The target is the LpdD-like chaperone-like domain-containing protein from Paenibacillaceae.

Target sequence: MSSQKIDSKWSEAIRIRSIRMGVDVAFIVTGGKAHIGAAATAYWSEDGNVRVNALSLPGHREEELAAELATMASRSLRRTVAVVAGLHFEQPTKQDIEAIVAEARNKMKQVLNGESGTTE

Starting nanobody, numbered sequentially along its chain: QVKLEESGGGLVQAGGSLRLSCAASGSTDKIYRLGWFRQAPGKEREFVADILRLFGDTYYADSVKGRFTIYRDNYKNTVYLQMNSLKPEDTAVYYCNAGTIDGNDNYWGQGTQVTVSS

All structures and binding outcomes here are computed, and none has been tested by experiment.

The R33Y, D50P, D102S mutant is predicted to be a far weaker binder than the starting design. Before the edits, CDR1's R33 lies near the like-charged target R75, CDR2's D50 forms a salt bridge with that arginine, and CDR3's D102 grazes target A54. The mutant cannot be placed reliably on the target, so its new contacts are unknown. Proline may distort the strand leading into CDR2.

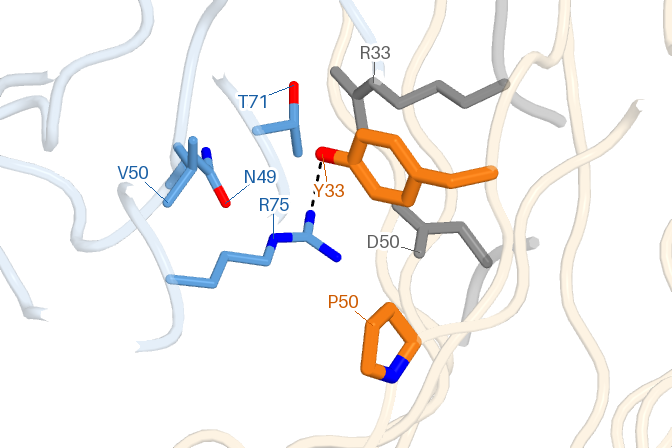
R33Y and D50P near target N49, V50, T71 and R75, with old side chains gray, new ones orange and target residues blue. Only one of the repeated predictions is pictured each time, with dashes for its possible hydrogen bonds; the text goes by what most predictions agree on, which may be fewer bonds.

The D50Y, R53H, D57Y mutant shows greatly reduced predicted binding. In the original CDR2, D50 pairs with target R75, the backbone of R53 hydrogen-bonds to target E68, and D57 bridges to target R105 and K109. No dependable pose emerges. Putting bulky, neutral rings in place of both aspartates may cost fit as well as charge pairing.

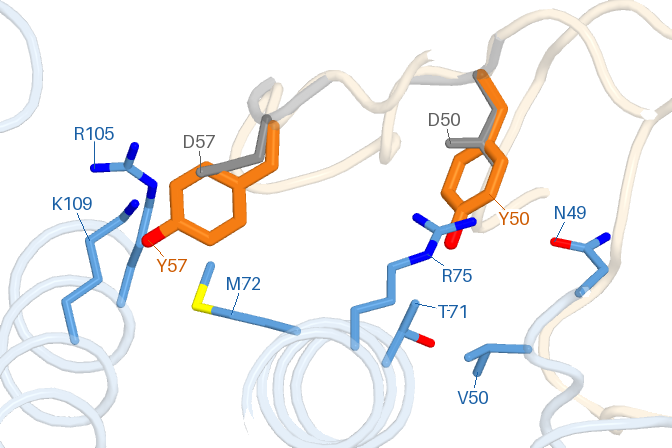
D57Y and D50Y overlaid on the earlier pose, near target M72, R75, R105 and K109.

Y32N, F55N and N106D together are predicted to reduce affinity sharply. Binder Y32 rests against target V52, A67 and E68, while binder N106 only brushes target R51. Binder F55 lies among target L65, E68, L69, M72, V101 and R105, in a largely nonpolar patch between helices. The mutant's placement is uncertain, plausibly because small, polar asparagines cover these surfaces poorly.

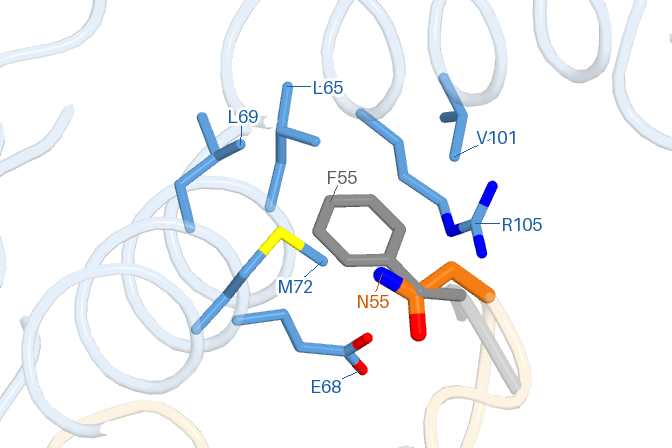
F55N overlaid on the earlier pose, near target L65, L69, M72 and V101.

Y32M, D50Y and N104L probably leave the binder holding the target far less tightly, according to the prediction. They remove the CDR1 ring beside target V52, the salt bridge to target R75 and a faint CDR3 contact with target N53. With no trustworthy model of the complex, the edits cannot be judged separately.

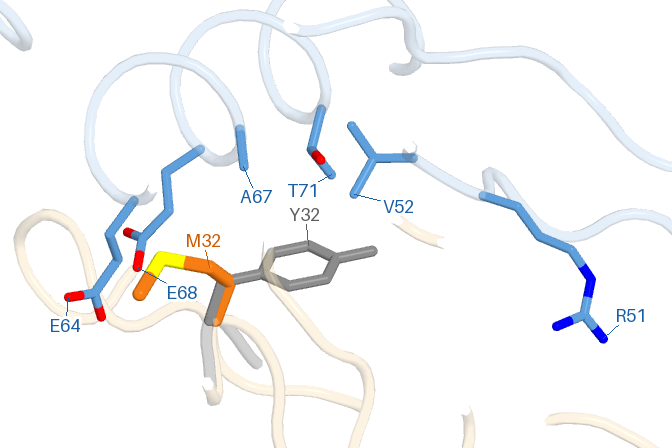
Y32M overlaid on the earlier pose, near target V52, A67 and E68.

The L52P, R53K, D57G mutant is expected to be a much weaker binder. Binder L52 normally leans on target E68 and T71, beside the backbone bond from binder R53 to E68. The mutant has no settled pose. Proline and glycine may reshape CDR2, and glycine cannot replace the aspartate's pairing with target R105 and K109.

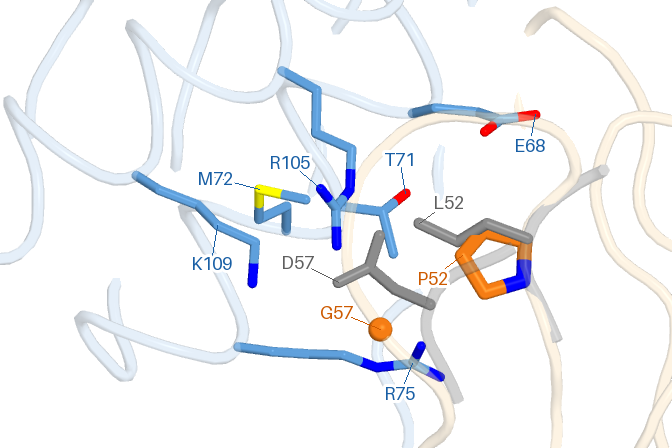
D57G and L52P overlaid on the earlier pose, near target E68, T71, R105 and K109.

The Y32I, R33W, N104Q mutant shows essentially unchanged predicted binding. Binder I32 covers the same target residues as the tyrosine. W33 removes the like charge near target R75, lies against target N49 and hydrogen-bonds to the backbone of target V50, while the backbone of Q104 bonds to target R51. Binder L52 trades target E68 for M72. These contacts bring no net gain, so the starting design remains the best design so far.

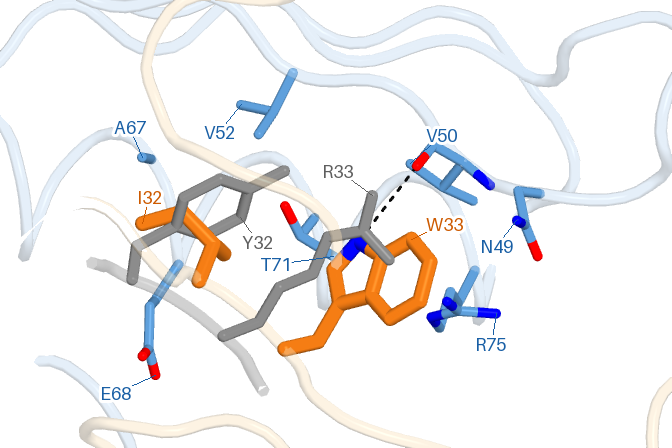
Y32I and R33W near target N49, V50, V52 and R75.

R33V, L54E and I101F are predicted to lower affinity greatly. Binder V33 makes no lasting contact. Binder L54 had nestled against target E64, L65, E68 and V101, whereas glutamate puts a negative charge beside E64, a likely source of repulsion. The backbone bond from binder R53 to target E68 also disappears. In CDR3, F101 keeps the contacts with target E63 and E64 and adds a backbone bond to target A54, evidently too little to compensate.

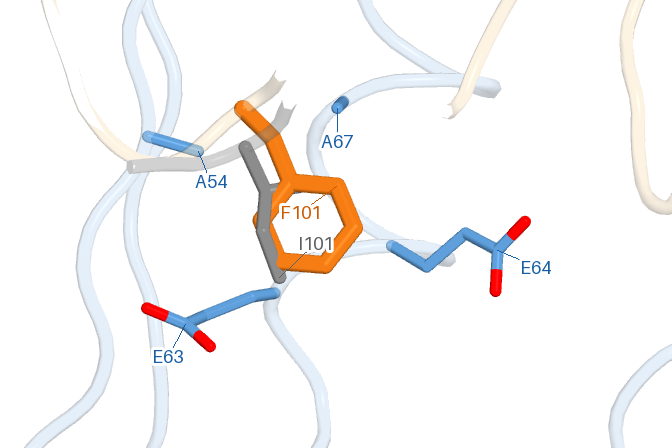
I101F near target A54, E63, E64 and A67.

Y32F, R53I and D102N probably make the binder grip more tightly, as modelled. Binder F32 sits against target V52 and T71, and I53 keeps the backbone bond to target E68. Where D102 hardly reached the target, N102 bonds backbone to backbone with target V52 and also hydrogen-bonds to target N53 and the backbone of A54. Binder R33 now engages target N49 and V50. Better pairing with this target strand may explain the gain, though no edit is isolated. This becomes the best design so far, and all its edits carry forward.

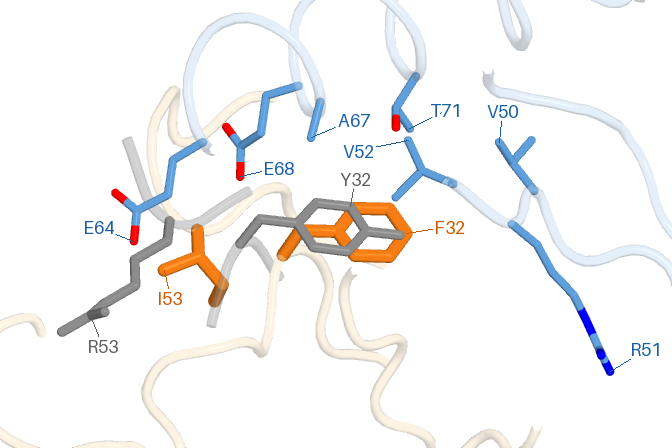
Y32F and R53I near target V52, E68 and T71.

The L52I, L54D, N104T mutant is predicted to be a far weaker binder than the best design so far. The original leucines cover the target helix around E64, E68 and T71, and the backbone of binder N104 bonds to target R51. The new complex is too uncertain to read. Aspartate, like glutamate before it, would bring negative charge to an acidic surface.

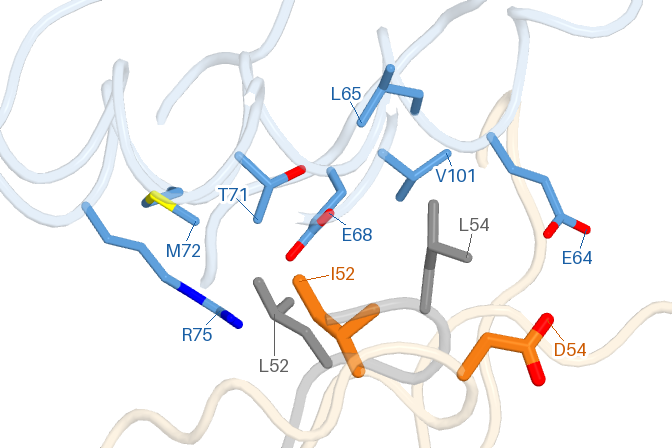
L54D and L52I near target E64, L65, E68 and T71.

The D50S, L52Q, F55R mutant shows a steep fall in computed binding. It gives up the salt bridge to target R75, the leucine against target T71 and the ring beside target L69 and M72, and it finds no convincing pose. Polar glutamine and charged arginine are probably poor substitutes on these nonpolar surfaces.

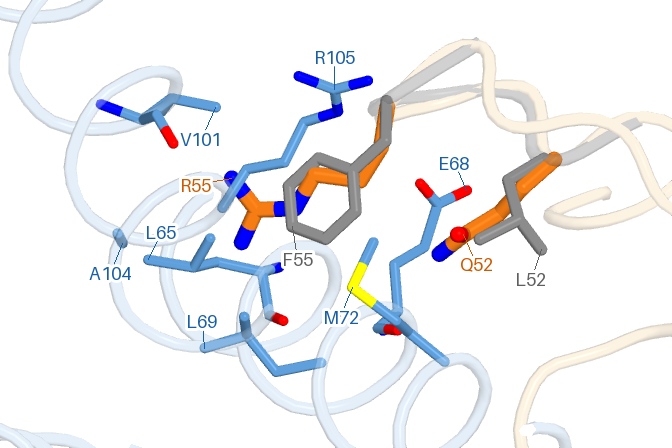
F55R and L52Q overlaid on the earlier pose, near target E68, L69, M72 and R105.

F55L, Y59F and N104T are predicted to enhance affinity. Binder L55 gives up the ring's contacts with target L65, M72 and V101, but stays against E68, L69 and R105, and its backbone now bonds to R105 as well as E68. Binder F59 adds target M72 to the tyrosine's contact with R75, and T104 retains the backbone bond to target R51. The smaller leucine may let CDR2 settle while its neighbor covers the methionine. These edits are kept in the new best design so far.

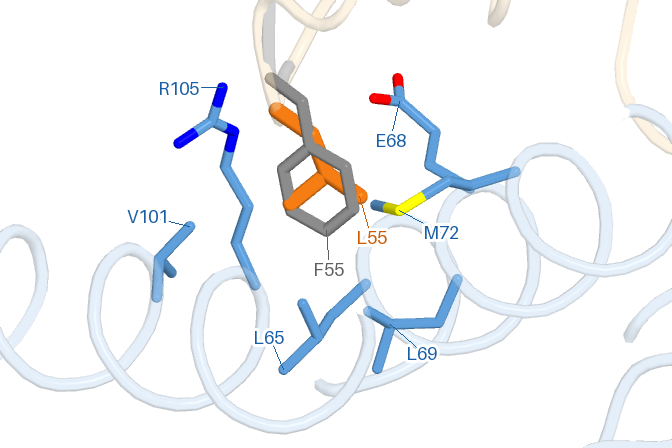
F55L near target E68, L69, M72 and R105.

D57G, N97R and N102R are expected to leave the binder attached much less tightly. Binder D57 had paired with target R105 and K109, binder N97 had skimmed target N49, and binder N102 had bonded along target V52 to A54. No reliable pose remains. Losing the charge pairing while crowding the strand with long arginines could account for this.

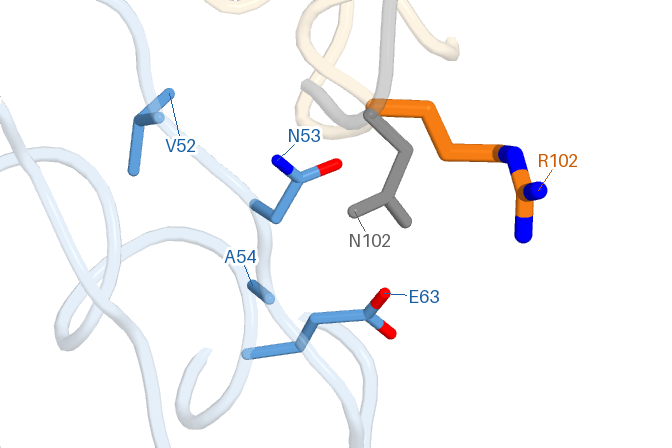
N102R near target V52, N53 and A54.

The L54V, N102D, N106D mutant is a much weaker binder in the prediction. The shorter V54 touches target E64 and E68 but no longer reaches L65 or V101. Binder D102 loses the asparagine's hydrogen bonds, and binder I101 slips off target V52 and A54. Binder D106 bonds to target N49 and binder D105 pairs with target R51, yet these gains apparently cannot offset the losses. The result supports a role for asparagine at binder position 102.

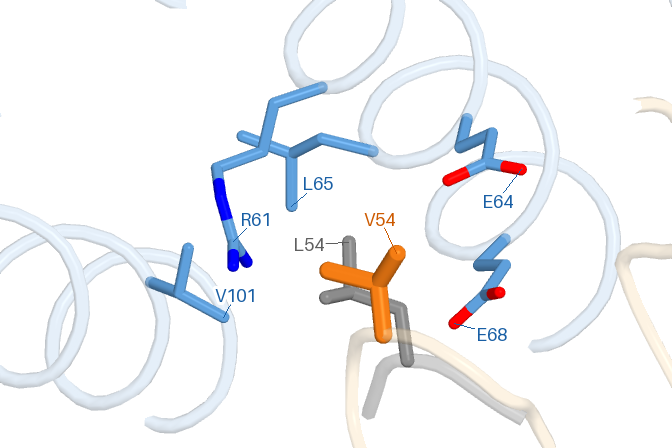
L54V near target E64, L65, E68 and V101.

The D57W, G103E, N106R mutant shows much poorer modelled binding. Binder W57 still lies against target M72, R105 and K109 but cannot form the aspartate's salt bridges. In CDR3, E103 and R106 make no steady contact, whereas G103 had grazed target R51 and V52 and N106 had rested on target N49. The salt bridge from binder K30 to target E63 also goes, as does binder R33's hold on the strand. Bulk seems a poor replacement for complementary charge.

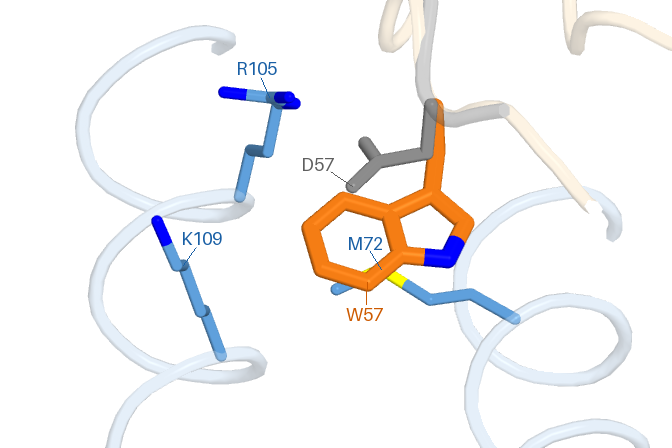
D57W near target M72, R105 and K109.

L52N, I53L and I101V are predicted to cut affinity severely. Binder L52 covers target E68, T71 and M72, and binder I53 contributes a backbone bond to E68. Binder I101 spans strand and helix, touching target V52, A54, E64 and A67. The mutant's position is unresolved, but a polar residue at 52 and a shorter one at 101 might both weaken the packing.

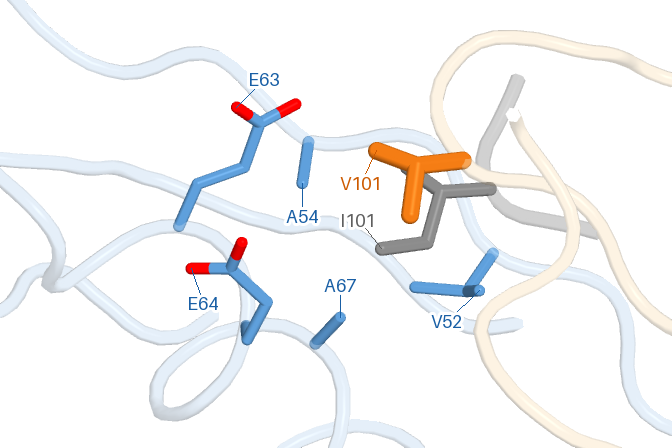
I101V near target V52, A54, E64 and A67.

I53L, L54I and D105E probably leave the binder holding less tightly, by the computed comparison. Binder L53 keeps the backbone bond to target E68, and E105, like the aspartate, only brushes target R51. Binder I54 gains side-chain contact with target E68 but loses L65, as valine did. Branching close to the backbone may suit this spot less well than leucine's shape.

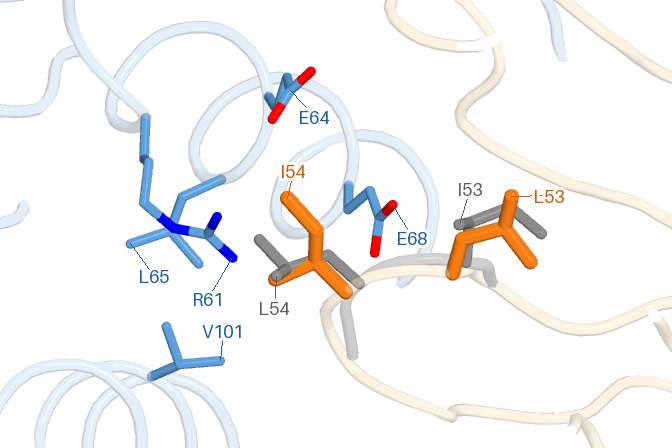
L54I and I53L near target E64, L65, E68 and V101.

The K30R, D50V, N106P mutant is predicted to be a stronger binder than the best design so far. Binder R30 preserves the salt bridge to target E63, and P106 rests on target N49 as the asparagine did. Binder V50 replaces the salt bridge to target R75 with nonpolar contact, and binder R33 no longer sits near that like charge. The bridge is therefore dispensable here. Relief of repulsion or a stiffer CDR3 may contribute to the gain, and all these edits carry forward.

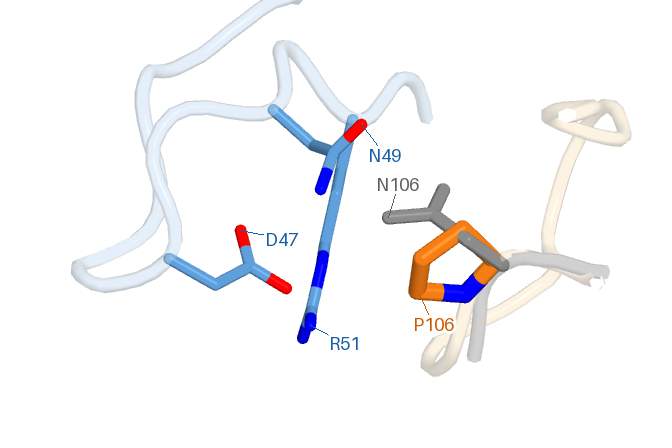
N106P near target D47, N49 and R51.

The R33K, L52V, L55Q mutant shows greatly diminished predicted binding. Binder R33 had hydrogen-bonded to target N49 and the backbone of target V50, while the leucines had covered the target helix from E68 to M72. The mutant cannot be positioned with confidence. Lysine offers fewer hydrogen-bonding groups, valine less reach and glutamine less nonpolar surface, and any of these could matter.

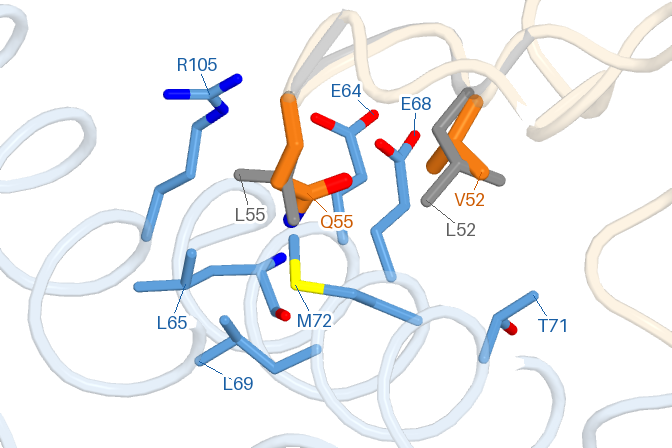
L55Q and L52V overlaid on the earlier pose, near target E68, L69, T71 and M72.

F32Y, L55I and F59I are predicted to reduce affinity substantially. Binder Y32 keeps the ring's contacts and adds a hydrogen bond to the backbone of target V50. Binder I55 retains its backbone bonds but shifts from target L69 toward M72 and V101. Binder I59 loses target M72, and binder V50 loses target R75. Poorer coverage of the helix may contribute, though these modest shifts do not fully explain so large a drop.

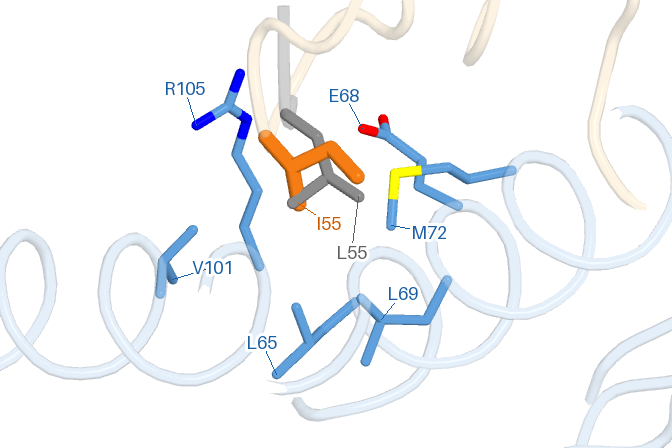
L55I near target L65, L69, M72 and V101.

The best design overall carries K30R, Y32F, D50V, R53I, F55L, Y59F, D102N, N104T and N106P. It is predicted to bind far better than the start, with a confidently modelled interface.

Final sequence: QVKLEESGGGLVQAGGSLRLSCAASGSTDRIFRLGWFRQAPGKEREFVAVILILLGDTFYADSVKGRFTIYRDNYKNTVYLQMNSLKPEDTAVYYCNAGTINGTDPYWGQGTQVTVSS

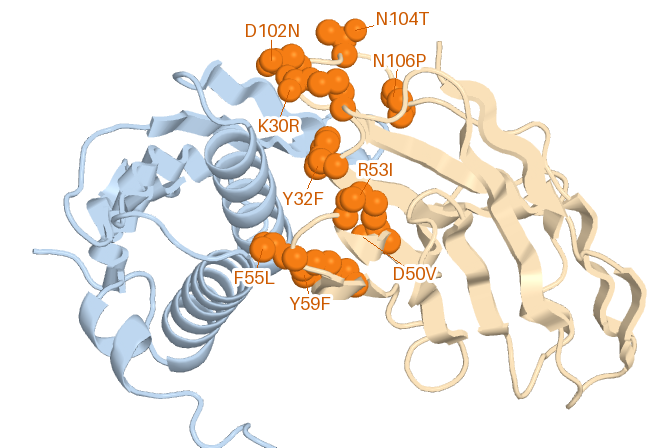
The final complex, with the target pale blue, the binder pale orange and side chains that differ from the start as orange spheres.

The predictions favor a largely nonpolar CDR2 laid over the target's helices. Leucines at binder positions 52, 54 and 55 cover the surface from target E64 to M72, while the loop's backbone bonds to target E68. Binder V50 and F59 lie against target R75, and F32 and I101 fill the space between helix and strand. Along the target strand from N49 to A54, the favored partners are hydrogen-bonding residues, notably binder R33 and N102. Complementary charges complete the interface: binder D57 with target R105 and K109, binder R30 with target E63, and binder D105 with target R51.

The predictions disfavor acidic residues at binder position 54, polar ones at 52 or 55, loss of the aspartate at 57, and valine or isoleucine in place of the CDR2 leucines. Because every mutant combines several edits, these preferences are inferences from recurring patterns.